Mutating a nanobody against a GLPGLI family protein

The surface covered by the binder was a stretch of β-strands, with an adjoining loop and part of a helix, on a GLPGLI family protein from unclassified Bacteroidota. It mixed aromatic and aliphatic side chains with polar and charged ones. The binder was a nanobody (VHH) of 126 residues. Nothing here was measured; every structure and every effect on binding was predicted.

Target sequence: MNYKRYINITSFTFISIFLFHLNSFSQNALIGKTRFSTSYIFNDGVYISFEQLLLNKPLSFERITNGNKNALNWYDNLFKSQKINFLDDFGVQQSINTKQIWGYCRSNALYVNYNDDFFRIPYIGKISHFVGTQTVRSDFGYDPYYGYNSGMLPSYETSHVVQNIIDFESGKIYPFTLETVQAFISKDAELFNEFNLLKKNKKKQMLFLYIRRYNERNPLYLPK

Starting nanobody sequence: QVQLVESGGGLVQAGGSLRLSCAASGNIGDYYVVGWYRQTPGSQRELVATIVGRPDDYAGNTNYVDSVKGRFTISGDNAKNTVYLQMSSLKPEDTAVYYCNLINFDYTSGGSYNYWGQGTQVTVSS

The two are predicted to dock like this:
Amino acid sequence: MNYKRYINITSFTFISIFLFHLNSFSQNALIGKTRFSTSYIFNDGVYISFEQLLLNKPLSFERITNGNKNALNWYDNLFKSQKINFLDDFGVQQSINTKQIWGYCRSNALYVNYNDDFFRIPYIGKISHFVGTQTVRSDFGYDPYYGYNSGMLPSYETSHVVQNIIDFESGKIYPFTLETVQAFISKDAELFNEFNLLKKNKKKQMLFLYIRRYNERNPLYLPK
Amino acid sequence: QVQLVESGGGLVQAGGSLRLSCAASGNIGDYYVVGWYRQTPGSQRELVATIVGRPDDYAGNTNYVDSVKGRFTISGDNAKNTVYLQMSSLKPEDTAVYYCNLINFDYTSGGSYNYWGQGTQVTVSS
């Protein structure tokens, strides 16, 4: 455990009292939690919010009332639908826009909502990583031969594979770039100082290594 | 080194079906993304569909561009290191060279690797 988290400013008299209280609070903060590892199991269901994920308390699939659950494509149809319909804790029918959920877990695989689609998160830590797709549409109808709004130049879509990171404190998604990774690892001063000694091309090559080292030095704790 | 071999292309009439295969040889690792792309002469490659390869669950994580939704289905067979694109209700505008792309992520080394196949021609006649 990094001692800097629990020791701020000191005199010998106040340090003794303060360190006792910090140790007690640190132990209490970890009660009922375990260090995340690849053996950790997220419960199956829909995580409407990121807080539900951090508590490992999803909306169970048993409470979902969409369609026929015996159909082989039920999960795919569910997450491609506009709404998820479910029974709340009191048995009352509720509905939420599918675009508003954070993600879901099924068969020991965690998925996150990104650009209105769901993508598996194969690498989980305080900085998590996944690959998604991003579709870019061009709706510019200008054609130098036929003019603006001619109807002769159709809109088109281009799609590409993108790498992303997840801040596992907030559940927010950022692009996997030098800038975003550097901002996150800067919270670990020793690691950040080491990273800053690298030349720019080497930094880009080693982004993932520094994510892994950050997660090893700054472990994620989740409910037992 | 990973090598990708596409197959299953050819000539088909409008409304017909084809199944493309992308067989990967070599060590593709535990986590990968496979994409099908298509390209017509004079255009950039367009992503058609993607699938995440690990672990194999029923639904997989599949995504499609709007122009093929409901007509194309991407699927995988992890035991054979093969990804499929089932194309149905084919239209002349689906005529293109179809390419398989695999991005392998090595979380130990922190590197990603990007592999392309040679492509397979799909021609849809009116």

Residues were numbered sequentially along each chain, without an antibody scheme. In the starting model, CDR1 lay against target Arg120, Pro122 and Val131, while CDR2 and nearby framework residues met target Tyr111, Phe118 and Phe119. CDR3 reached across target His129 to the helix bearing Phe208 and Arg212.

Round 1 tested A59K, and in the prediction this variant looked like a far better binder than the starting design. Ala59 in CDR2 had only grazed target Asp76, whereas the longer lysine rested against it, and binder Asn63 gained contact with target Thr133. A positive side chain beside a carboxylate was a plausible source of the gain, although no salt bridge was seen. This variant became the running best.

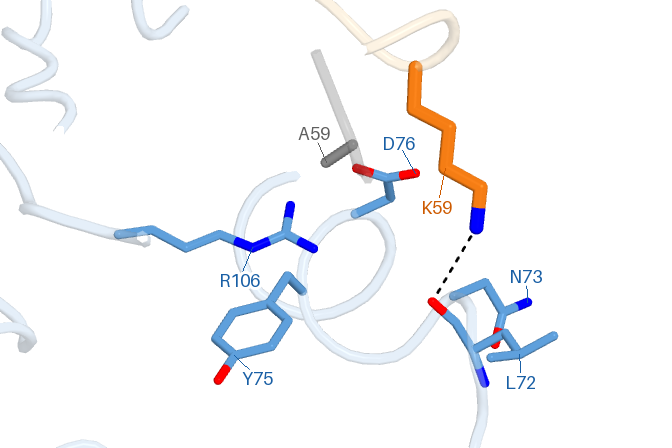
A59K with target Leu72, Asn73, Tyr75, Asp76 and Arg106, showing the old side chain in gray, the new one in orange and target residues in blue. Dashes in these pictures mark polar contacts in a single prediction; the text counts only contacts that most of the models share.

Round 2 combined Y31Q with G111P, and the variant was predicted to bind the target far worse. Tyr31 in CDR1 had lain against target Arg120, Pro122 and Val131, with a hydrogen bond to the Val131 backbone; glutamine kept only Pro122. In CDR3, proline traded a faint contact with target Phe208 for one with Gln205. Binder Arg54 also came up against the like-charged target Arg120. Losing the aromatic ring was a likely cost, but a stiffened CDR3 could have contributed. Neither mutation was kept.

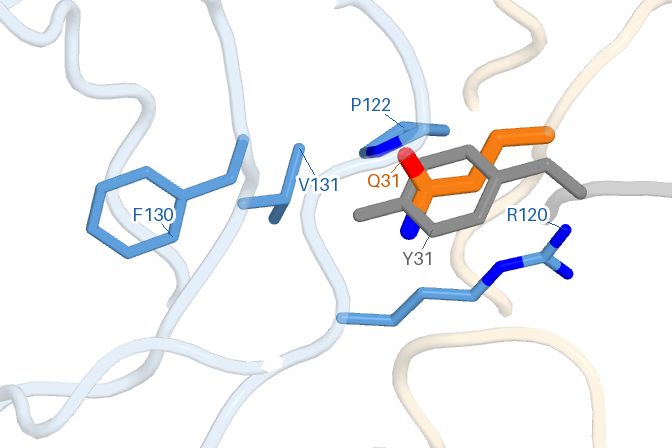
Y31Q with target Arg120, Pro122, Phe130 and Val131.

In round 3, the G111S change was computed to be roughly neutral for binding. Serine brushed target Phe208 just as glycine had. Binder Gly110 gained a main-chain hydrogen bond with target Leu209, and binder Ser112 settled against Phe208, yet these contacts brought no clear benefit. The running best stayed as it was.

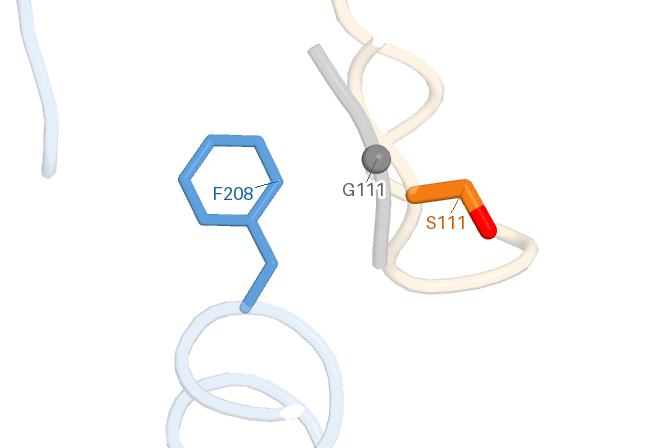
G111S with target Phe208.

Round 4 paired V52M with Y107V, and for predicted binding to the target the pair was beneficial. In CDR2, Val52 had contacted target Phe119, and the longer, flexible methionine also reached Val131 and Gly132. In CDR3, valine gave up the tyrosine's contacts with target Pro122 and His129, including the hydrogen bond to the histidine, but kept Tyr123 and Phe208 and added a backbone hydrogen bond to Arg212.

The nanobody shifted, so that its Tyr31 met target Tyr123 and hydrogen-bonded to His129, while its Asn61 lost hold of target Phe118 and Phe119. The smaller residue at 107 may have made room for Tyr31, though neither mutation was tested alone. Both were carried forward.

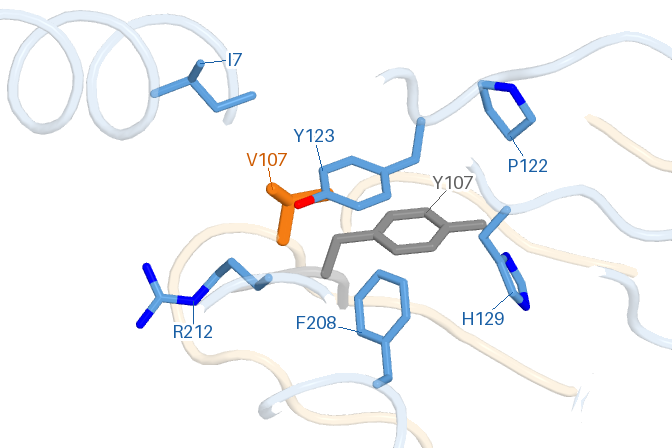
Y107V with target Ile7, Pro122, Tyr123, His129, Phe208 and Arg212.

Round 5 tried S109W, for which the computed result was much weaker binding to the target. Ser109 in CDR3 had skimmed target Leu209 and Arg212, and tryptophan managed only a glancing contact with Leu209. The large ring apparently found no pocket, but so small a change in contacts did not explain the size of the loss. Serine was retained.

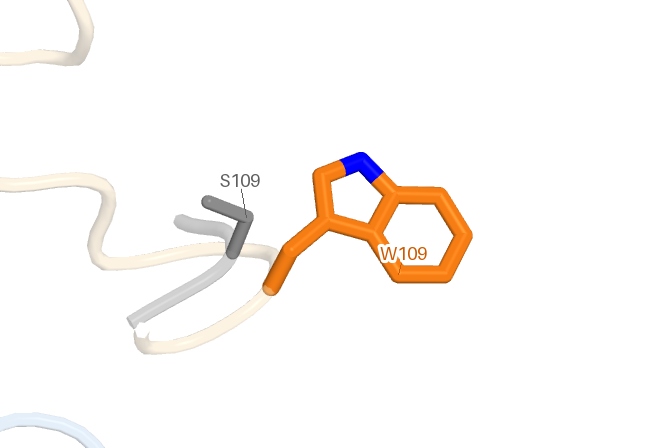
S109W, with no target residue near enough to be drawn.

In round 6, the variant with D30M and V107H looked, as modelled, like a far worse binder than the running best. Position 30 in CDR1 had no lasting contact with the target as either residue. His107 still lay against target Tyr123 and Phe208 but lacked the backbone hydrogen bond to Arg212. The nanobody moved, and its Asp57 lost a salt bridge that it had by then formed with target Arg120. A polar ring may have fitted this spot less well than compact valine, although an indirect effect of removing the charge at 30 could not be excluded. Both mutations were dropped.

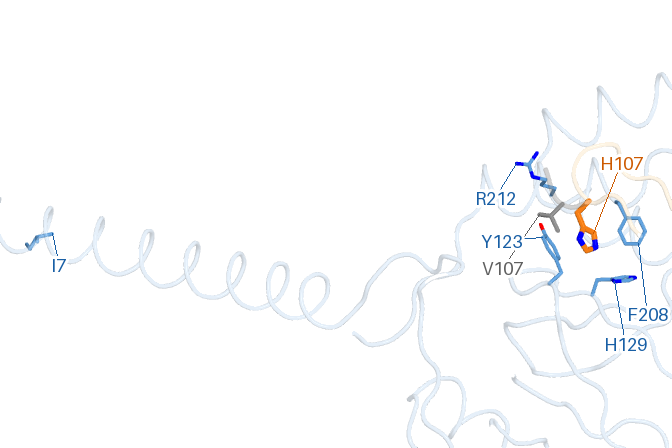
V107H with target Ile7, Tyr123, His129, Phe208 and Arg212.

Round 7 returned to G111S, now alongside Met52 and Val107, and the change was predicted to help binding. The residue itself remained at the fringe of target Phe208. Farther away, binder Met52 gained contact with target Arg120, and binder Asn61 recovered its contact with target Phe119 and its hydrogen bond to the Phe118 backbone. Serine allows fewer backbone conformations than glycine and may have steadied CDR3 in a way that suited the shifted pose. Since the same mutation had been neutral in round 3, its value seemed to depend on the surrounding sequence. It joined the running best.

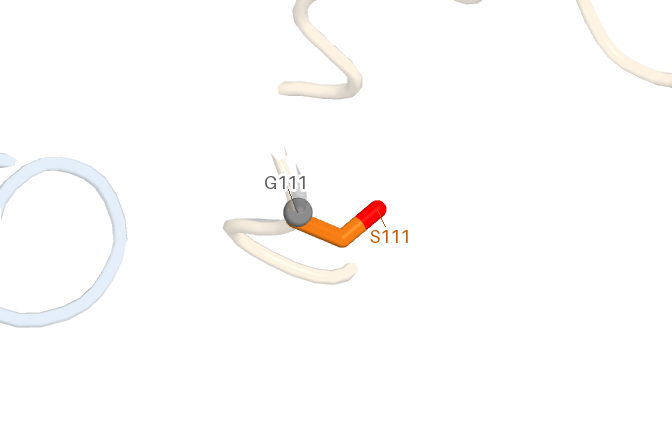
G111S, with no target residue within drawing distance.

In round 8, the G110W variant was expected to bind the target far worse. Gly110 in CDR3 had formed a hydrogen bond from main chain to main chain with target Leu209. With tryptophan there, the nanobody could not be placed reliably, so no new contacts could be read. Such a close approach to the helix probably left no room for a bulky side chain. The mutation was discarded.

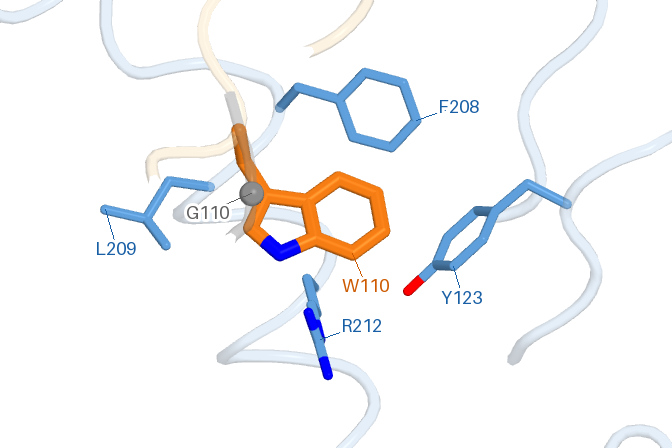
G110W with target Tyr123, Phe208, Leu209 and Arg212.

In round 9, the combined G110A and S112T change hurt predicted binding badly. Beforehand, binder Gly110 had bonded to target Leu209 and binder Ser112 had rested on target Phe208; afterwards no trustworthy arrangement of the complex emerged. Each mutation added only a methyl group, which suggested a tight fit for this part of CDR3 without showing which was responsible. Neither was kept.

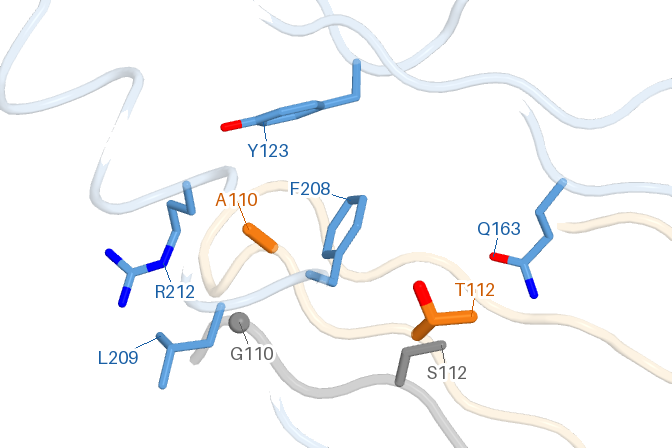
G110A and S112T with target Tyr123, Gln163, Phe208, Leu209 and Arg212.

Round 10 introduced D57M and F105Y, and for modelled binding to the target they were strongly detrimental. Asp57 in CDR2 had paired with target Arg120, and Phe105 in CDR3 had sat among target His129, Val131, Gln163 and Phe208. The variant's position on the target was uncertain. Methionine removed a complementary charge, while tyrosine added a hydroxyl in what seemed an enclosed site, and either could have done harm. The running best was unchanged.

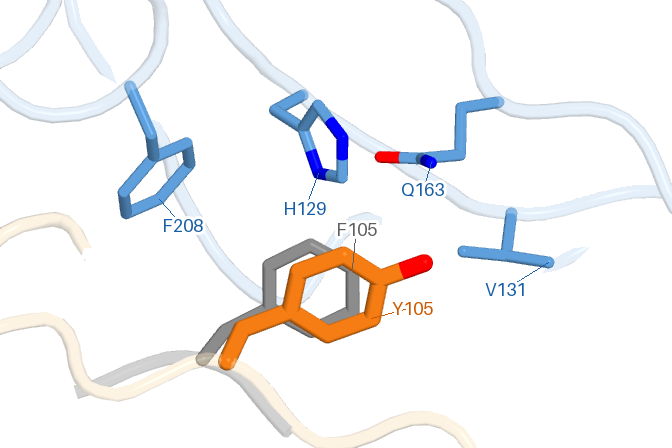
F105Y with target His129, Val131, Gln163 and Phe208.

Round 11 tested T50D, and the computation gave much weaker binding to the target. Thr50 in CDR2 had lightly touched target Thr133 and Val161, and the aspartate variant had no dependable placement. A carboxylate near the nonpolar Val161 might have lost its surrounding water without gaining a charged partner, or it might have disturbed the nanobody itself. Threonine stayed.

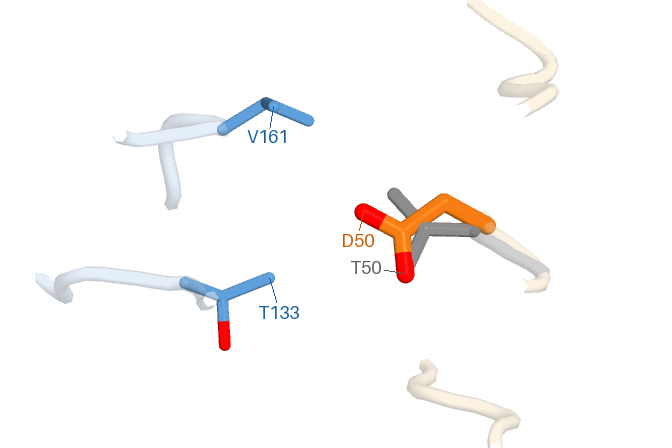
T50D, with the variant laid onto the earlier design's pose beside target Thr133 and Val161.

In round 12, the variant with G110A alone looked in the prediction like a far worse binder than the running best. Where glycine had bonded to the backbone of target Leu209, alanine left the whole binding mode in doubt. This mutation was thus enough to account for round 9, leaving the effect of S112T unknown. Together with G110W, it suggested that position 110 needed either the lack of a side chain or the backbone angles that glycine readily adopts. Glycine was retained.

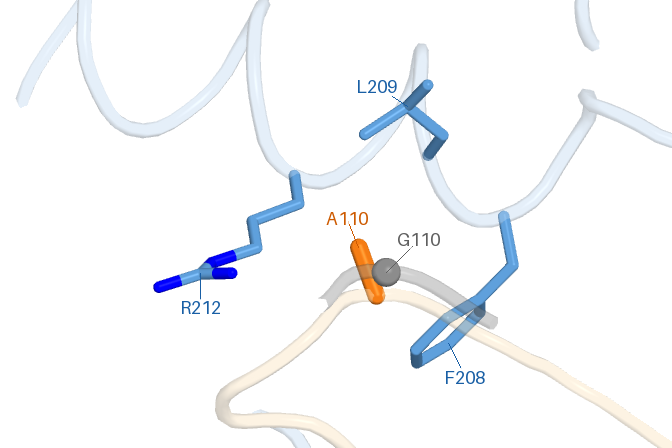
G110A with target Phe208, Leu209 and Arg212.

In round 13, the variant with D57M alone was computed to bind the target far worse. The salt bridge to target Arg120 disappeared, and methionine found no steady partner. Binder Met52 also lost Arg120, and binder Asn61 came away from target Phe118 and Phe119. The charge pair therefore appeared to anchor this side of the interface, and its removal could explain round 10 without settling the effect of F105Y. Aspartate stayed.

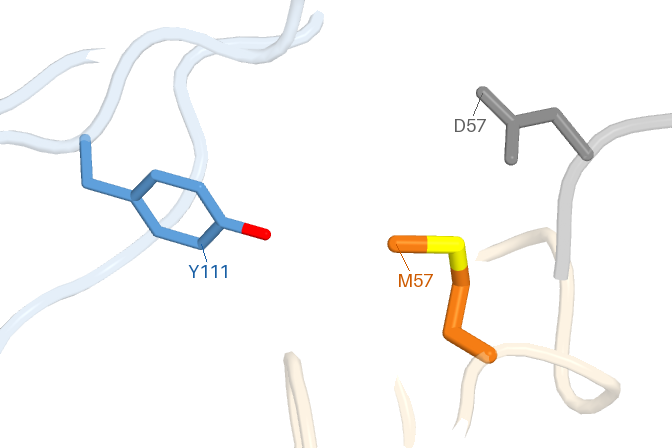
D57M, with the old binder laid onto the new pose beside target Tyr111.

In round 14, the joint Y31L and T108V change was predicted to hurt binding severely. Binder Tyr31 had nestled among target Pro122, Tyr123, His129 and Phe208, hydrogen-bonding to His129, and Thr108 in CDR3 had made a backbone hydrogen bond to target Arg212. The variant gave no credible bound structure. Valine could in principle preserve a backbone bond, so suspicion fell more on the lost tyrosine, but the pair could not establish that. Neither was carried forward.

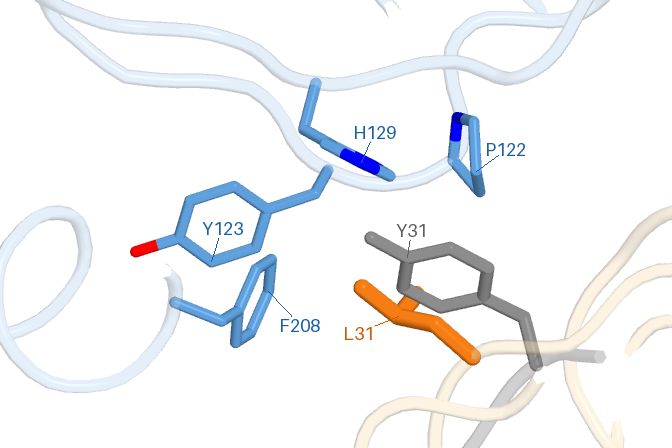
Y31L with target Pro122, Tyr123, His129 and Phe208.

Round 15 tested Y31L alone, and for predicted binding to the target it was highly detrimental. With leucine replacing the ring that had lain between target Pro122, Tyr123, His129 and Phe208, the nanobody again could not be positioned with confidence. Leucine is hydrophobic but offers neither a flat aromatic face nor a hydroxyl for His129. Glutamine, polar but without a ring, had also fared poorly in the round 2 pair, consistent with a site suited to tyrosine's combination of features. The mutation was not kept.

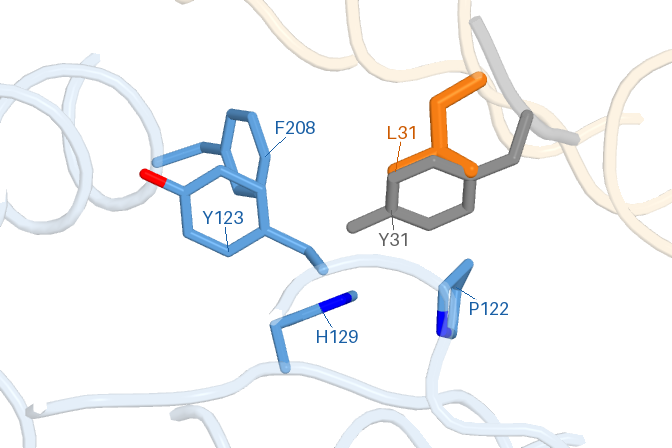
Y31L with target Pro122, Tyr123, His129 and Phe208.

The best design overall was the one from round 7, carrying A59K, V52M, Y107V and G111S. It was predicted to bind far better than the starting nanobody, and its interface was modelled with confidence.

Final nanobody sequence: QVQLVESGGGLVQAGGSLRLSCAASGNIGDYYVVGWYRQTPGSQRELVATIMGRPDDYKGNTNYVDSVKGRFTISGDNAKNTVYLQMSSLKPEDTAVYYCNLINFDVTSGSSYNYWGQGTQVTVSS

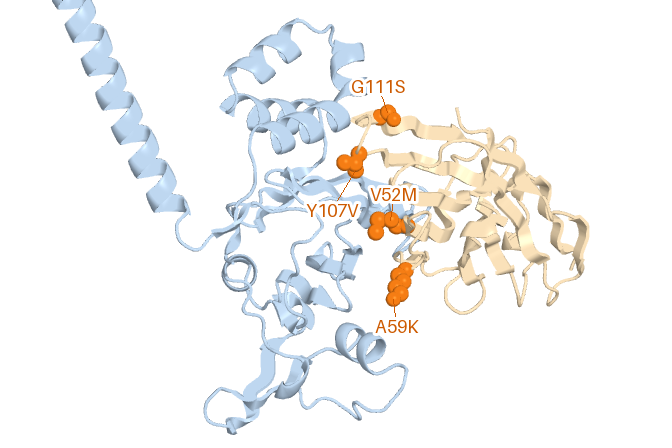
The whole final complex, with the target in pale blue, the binder in pale orange and the side chains that differ from the start as orange spheres.

For this target, the predictions favored a binder with tyrosine at 31 against target Pro122, Tyr123, His129 and Phe208, aspartate at 57 opposite target Arg120, and glycine at 110 beside the backbone of target Leu209. Single mutations supported each of these. Binder Phe105 against target His129 and Val131, binder Asn61 along target Phe118 to Arg120, and the backbone of binder Thr108 at target Arg212 also carried the modelled interface, though none was tested alone. Lysine at 59 was favored, even if its contact with target Asp76 was not evident in the final model. So were methionine at 52 and valine at 107 as a pair and, in their company, serine at 111. The predictions argued against adding a side chain at 110, a bulky ring at 109 or a negative charge at 50, and against removing the charge at 57 or the tyrosine at 31.